# Fitting a nanobody to the DNA polymerase III chi subunit

The surface this nanobody covers is a stretch of loop rich in proline and aromatic residues, bordered by helices that contribute a tryptophan and several acidic side chains. It belongs to the chi subunit of DNA polymerase III from Alphaproteobacteria.

Target sequence: MTDISFYHLIKRSLEHVLPKLLEKTLEAGGRAVIFASSEERVKEIDDLLWTYNPNSWLPHGTSKDGFTAEQPVWITCENDNANDASYLFLIDGIRLEQINGYKRIFDLFDGHDENAVIDARTRWTFYKEKGVQPTYWQEDENGKWAKAQ

Starting nanobody (VHH): QVQLQESGGGLVQAGGSLRLSCAASGRTSGIFVMGWFRQAPGKEREFVAAIYWSSGSTYDADSVKGRFAISRDNAKNTVYLQMNSLKPEDTAVYYCAADIWPSGRGRYTSGRYWGQGTQVTVSS

Every structure here is a prediction, and every effect on binding is computed from the modelled interface rather than measured. Residues are numbered sequentially along each chain, without an antibody numbering scheme. Target residues are marked as belonging to chi or the target, and all others are the nanobody's. Each mutant is made from the current lead, meaning the best design so far, and compared with it.

## CDR2 and CDR1 beside chi D65 and P59

The first mutation is S57->L in CDR2, where the serine rests against chi D65 and hydrogen bonds to it. Predicted affinity decreases sharply. The mutant has no reliable bound pose, so there are no new contacts to interpret. A likely reason is that leucine takes a hydrogen bond partner away from the carboxylate and puts a larger, nonpolar group beside it. Serine stays.

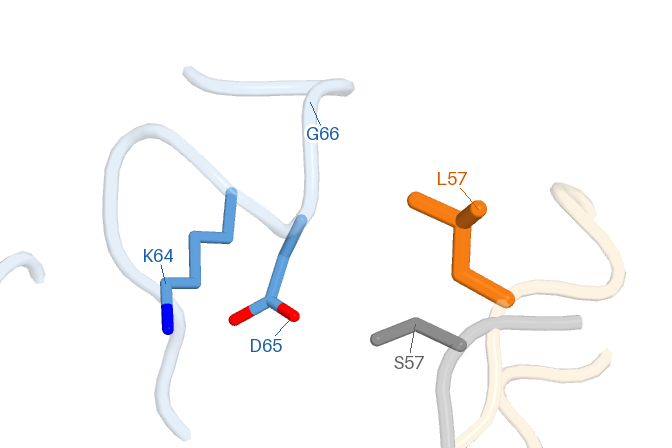
S57->L beside chi K64, D65 and G66, with the old side chain in gray, the new one in orange and target residues in blue. In every panel, a dashed line is a polar contact in that particular model; a bond that most other predictions lack is treated as absent in the text.

F32->I changes a CDR1 phenylalanine that lies against chi P59 and P72. It is strongly disfavored by the calculation, which cannot place this mutant with confidence either. Isoleucine is still hydrophobic, so shape is the more plausible problem. It branches at the beta carbon, right next to the backbone, and may reach the prolines poorly or disturb the loop. The starting design remains the current lead.

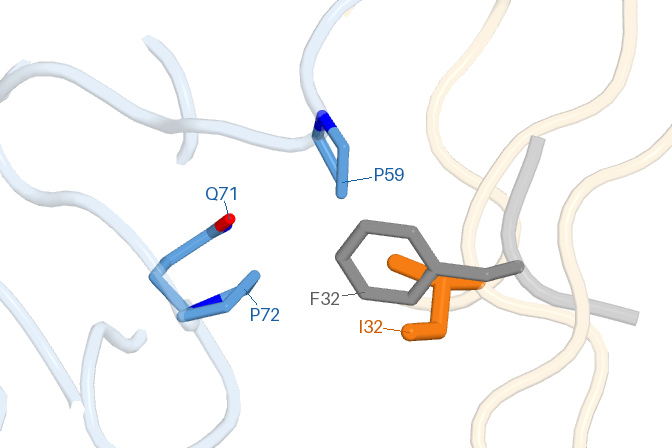
F32->I with target residues P59, Q71 and P72.

## CDR3 along the loop that carries chi W57

R112->M replaces a CDR3 arginine that hydrogen bonds to chi S56 and to the backbone of chi N55 and W57, while also leaning on chi S56 and W57. The mutant is predicted to bind much more tightly and becomes the current lead.

Methionine keeps the packing and gives up the hydrogen bonds. Meanwhile, framework R45 forms hydrogen bonds to chi N55 and the backbone of chi P54, and nanobody Y52 gains one to chi D65. The useful part of the arginine may have been its aliphatic stem, which methionine mimics without the cost of partly burying a charge. Polar groups on this target loop still find a partner in R45.

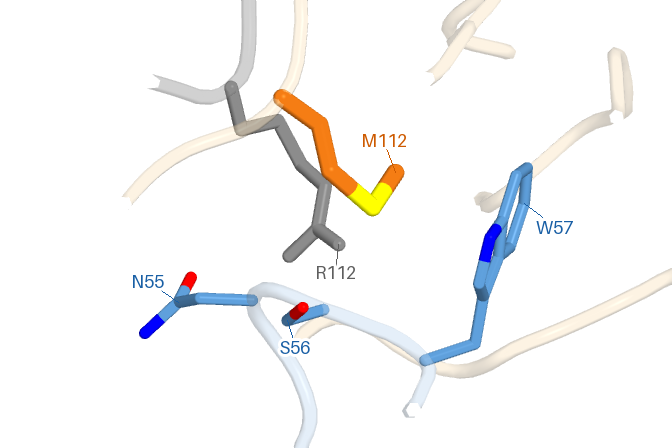
R112->M next to chi N55, S56 and W57.

With M112 in place, D99->Y alters a CDR3 aspartate that touches chi W57 and hydrogen bonds to it. The predicted effect is negative, and the mutation is dropped. Tyrosine contacts chi P59 instead of the tryptophan. Elsewhere, R45 loses its bond to the chi P54 backbone, S57 loses one to the chi K64 backbone, and F47 comes away from chi T51. Such scattered losses suggest that the large ring shifts the way the whole nanobody sits.

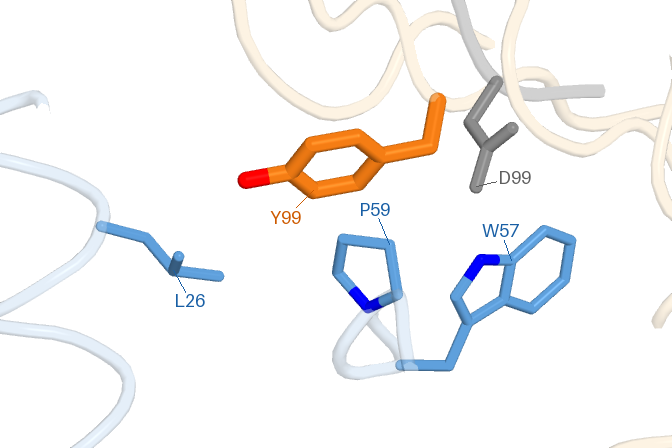
D99->Y among target residues L26, W57 and P59.

Y108->D targets a CDR3 tyrosine that lies against chi L26, E27 and P59 and makes a main-chain hydrogen bond with the backbone of chi L26. This mutant is predicted to bind far more weakly, and no trustworthy complex emerges. Charge is a reasonable suspect, since the aspartate would sit near chi E23 and E27, among nonpolar groups that offer little in exchange for the water it sheds. The current lead is unchanged.

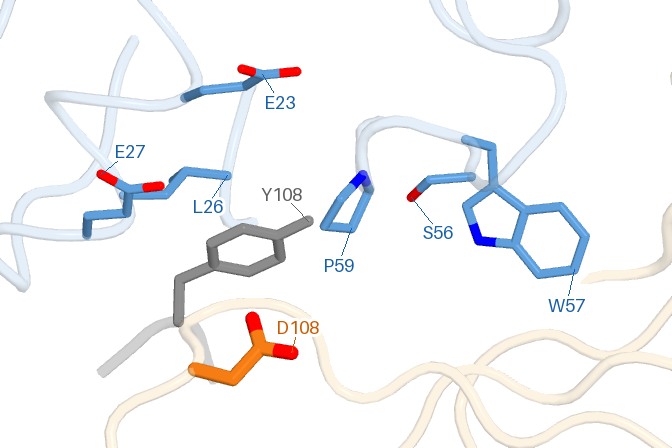
Y108->D laid onto the earlier design's pose, with chi E23, L26, E27, W57 and P59.

## CDR2 and CDR1 around chi W50 and F67

Y52->N shortens a CDR2 tyrosine whose ring contacts chi W50 and D65, and which hydrogen bonds to chi D65 and the backbone of chi H60. Predicted affinity decreases, so tyrosine stays. Asparagine only grazes chi D65 and Q71. Although S55 gains contact with chi D65, F32 loses chi P72, F37 loses chi S56, and D99 no longer hydrogen bonds to chi W57. Tyrosine probably suits this spot because it covers the tryptophan and carries a hydroxyl out to partners that asparagine is too short to reach.

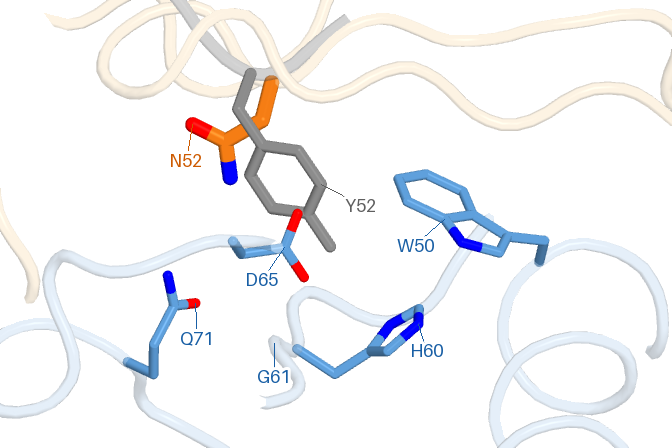
Nanobody Y52->N with chi W50, H60, G61, D65 and Q71.

S54->Y puts an aromatic ring on a CDR2 position where serine touches chi F67. The calculation strongly disfavors it and finds no dependable pose, so it is not kept. Tyrosine next to phenylalanine is chemically reasonable, and the contacts do not explain the result.

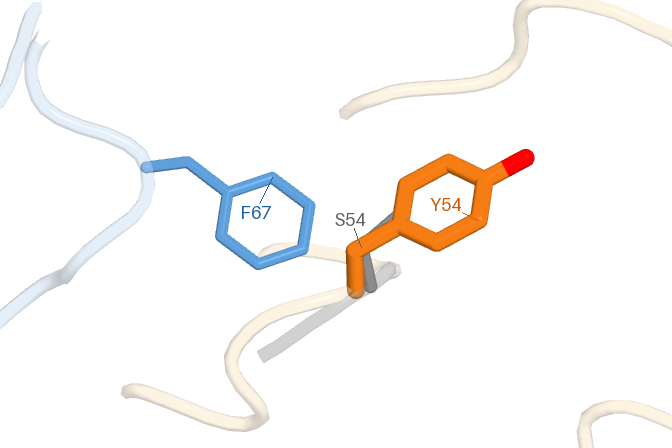
S54->Y superimposed on the earlier design's pose beside chi F67.

G35->V adds a side chain at the end of CDR1, where glycine makes only marginal contact with chi W57. The predicted effect is large and negative, with no well-defined binding mode, and glycine is retained. A weak contact need not mean that there is a cavity to fill. The absence of a side chain may be what leaves room for the target's tryptophan and the nanobody residues around it.

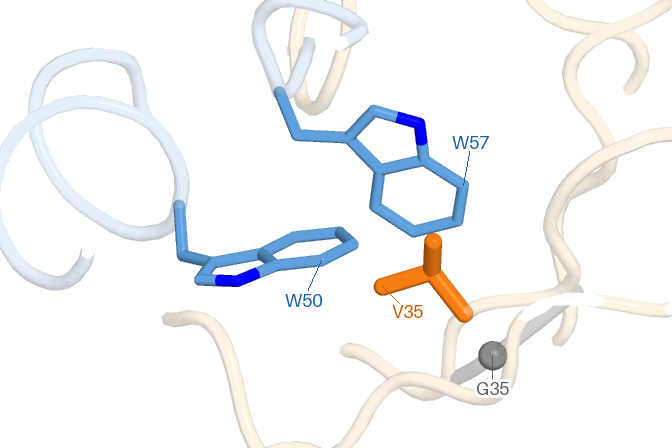
G35->V placed on the earlier design's pose, with chi W50 and W57.

V33->L lengthens a CDR1 valine that touches both chi W50 and chi W57. Predicted affinity decreases steeply, and valine stays. The pose is too uncertain to read contacts from. Leucine adds only one carbon, but it extends farther and branches in a different place, so the inference is that space against these tryptophans is already closely filled.

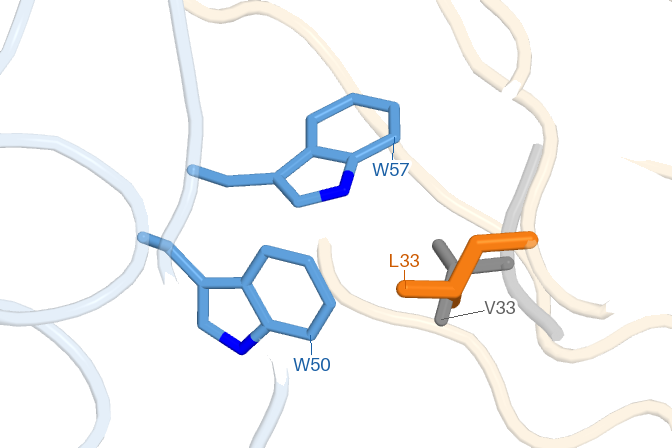
V33->L against the target tryptophans W50 and W57.

## The patch around chi W57 and P59

D99->L exchanges the aspartate that contacts and hydrogen bonds to chi W57 for a nonpolar residue of similar shape. The mutant is favored by the calculation, so the current lead now carries R112->M/D99->L.

Leucine touches both chi W57 and chi P59, and A50 also comes into contact with chi W57. F37 loses its contact with chi S56, while R105 is no longer close to the like charge of chi R31. Apparently the aspartate's hydrogen bond does not repay the cost of holding a carboxylate in such a hydrophobic place. Leucine bridges the tryptophan and the proline, whereas tyrosine reaches only the proline.

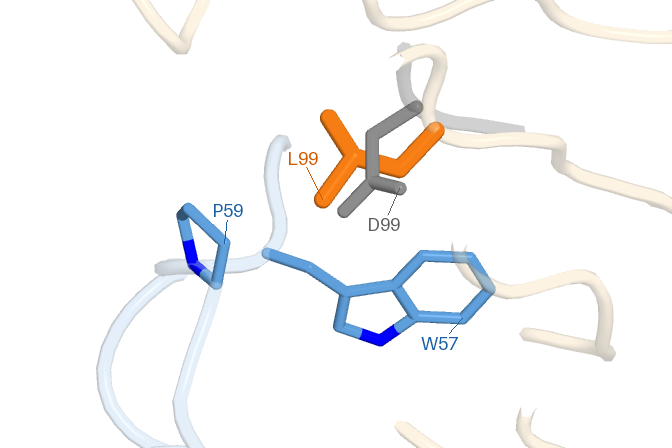
D99->L with chi W57 and P59.

Y108->W enlarges a ring that, in this current lead, hydrogen bonds to chi E23 and lies across chi E23, L26, W57, L58 and P59. Predicted affinity is essentially unchanged, and the mutation is not carried forward. Tryptophan covers chi E23, L26, E27, L58 and P59 and makes a main-chain bond with chi L26, while R107 bonds to the backbone of chi E27. However, Y52 and S55 lose interactions with chi D65, and R105 moves back against chi R31. Gains in CDR3 may simply be offset by these costs.

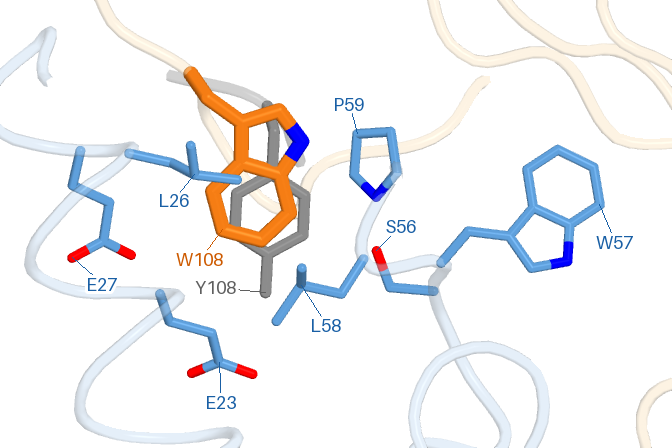
Y108->W among chi E23, L26, E27, W57, L58 and P59.

F32->L revisits the CDR1 phenylalanine, which now rests on chi P59. The predicted effect is neutral, so the current lead keeps phenylalanine. Leucine holds the same proline contact. Y52 trades its hydrogen bond to chi D65 for one to chi Q71, and R107 and Y108 gain bonds to the backbone of chi E27 and L26, respectively. An aromatic ring thus seems dispensable here. The contrast with isoleucine fits a problem with beta branching, although the two are tested in different backgrounds.

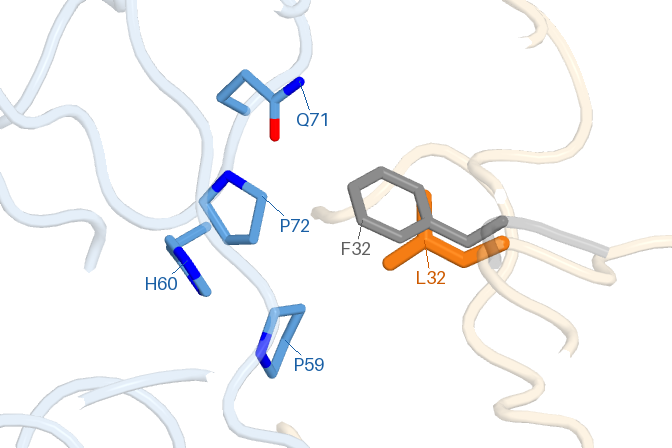
F32->L near target residues P59, H60, Q71 and P72.

L99->I swaps the leucine spanning chi W57 and P59 for its isomer. The mutant is predicted to bind more weakly and is set aside. Isoleucine keeps the tryptophan contact but misses the proline. New hydrogen bonds from G104, R107 and Y108 to chi R31, E27 and L26 do not make up the difference. Moving the branch toward the backbone probably removes bulk from the place where it meets the proline.

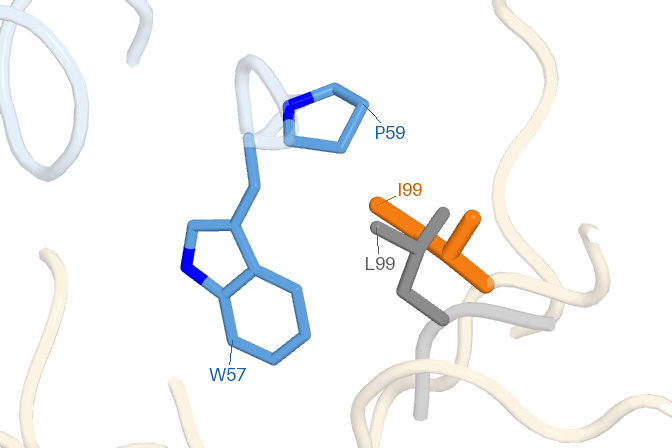
L99->I beside chi W57 and P59.

W101->R replaces a CDR3 tryptophan that sits on chi P59 and P72. The calculation disfavors it, and tryptophan stays. Arginine merely brushes chi E70 and loses the proline contacts. Proline rings pack well against flat aromatic faces, and a glancing approach to a glutamate is likely a poor substitute.

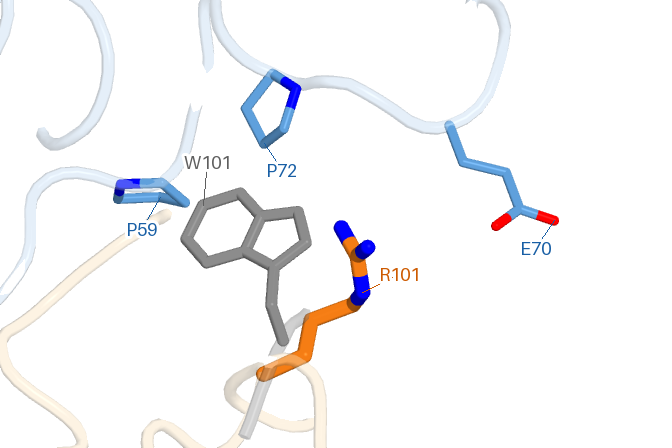
W101->R with chi P59, E70 and P72.

L99->V trims the leucine that contacts chi W57 and P59 by one carbon. Predicted affinity decreases, leaving leucine in place. Like isoleucine, valine touches only the tryptophan, and a main-chain bond gained between Y108 and chi L26 does not compensate. This supports the idea that position 99 needs the shape to reach both target rings as well as being nonpolar.

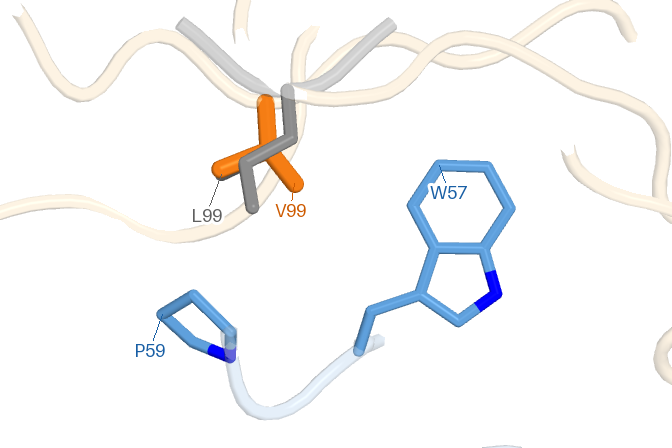
L99->V next to target residues W57 and P59.

## The rims at chi F67 and L26

S54->Y comes up again, now on the R112->M/D99->L background, where the serine still touches chi F67. Predicted binding is about the same, so serine is retained. Tyrosine also contacts chi F67, while G106 gains a main-chain bond with chi E27 and Y108 picks up chi S56. The local contacts do not reveal why the same mutation fares so differently in the two backgrounds. Perhaps an interface anchored by L99 tolerates more change at its edge.

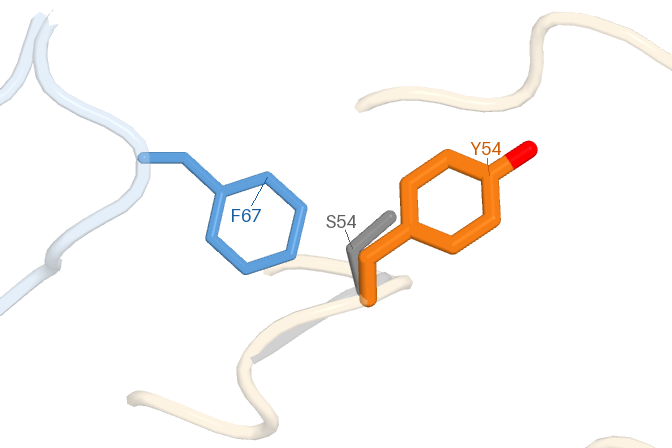
S54->Y beside target residue F67.

Y108->A removes the ring that hydrogen bonds to chi E23 and spreads over chi E23, L26, W57, L58 and P59. Predicted affinity increases, and this mutant becomes the current lead.

Alanine makes only faint contact with chi S56, W57 and P59, but its neighbors gain: R107 settles against chi E27, and the T109 backbone hydrogen bonds to chi S56. The contacts explain this only in part. A small residue may let CDR3 lie more comfortably along the target. Since the ring can go, the earlier result with aspartate more likely reflects its charge than its size.

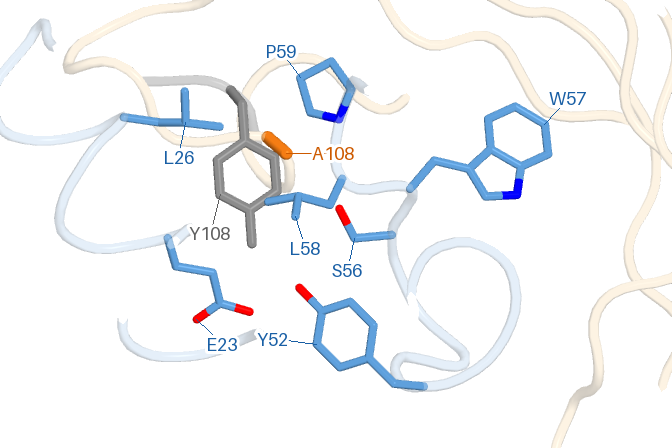
Y108->A with the target's E23, L26, Y52, S56, W57, L58 and P59.

## What this surface wants from a binder

The best design overall is R112->M/D99->L/Y108->A. Its interface is modelled with confidence, and it is predicted to bind much more tightly than the starting nanobody.

Final sequence: QVQLQESGGGLVQAGGSLRLSCAASGRTSGIFVMGWFRQAPGKEREFVAAIYWSSGSTYDADSVKGRFAISRDNAKNTVYLQMNSLKPEDTAVYYCAALIWPSGRGRATSGMYWGQGTQVTVSS

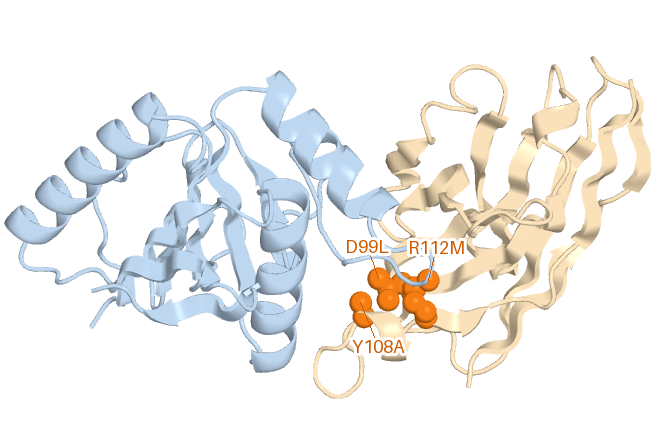
The whole final complex, with the target in pale blue, the nanobody in pale orange and the side chains that differ from the start as orange spheres.

The predictions favor a closely fitted, nonpolar center over chi W50, W57 and P59. V33, F47 and A50 contact both tryptophans, and F37, A97, L99 and M112 further enclose chi W57. Leucine is the best of the residues tried at 99, and methionine is preferred to arginine at 112, even though both changes give up hydrogen bonds. Over chi P59 and P72, the calculation favors keeping tryptophan at 101 and accepts phenylalanine or leucine at 32.

Around that center, the modelled interface is more polar. The predictions favor tyrosine at 52 and serine at 57, both offering hydroxyls near chi D65. Y59 bonds to chi D47 and R45 to chi P54 and N55, though neither is tested by mutation. Position 108 does best with small, neutral alanine, and position 54 gains nothing from tyrosine.

The predictions argue against extra bulk at 33 and 35, beta branching at 32 and 99, a large ring at 99, leucine at 57, arginine at 101 and a negative charge at 108. On this surface, they favor side chains that match the local shape and polarity over those that simply make more contacts.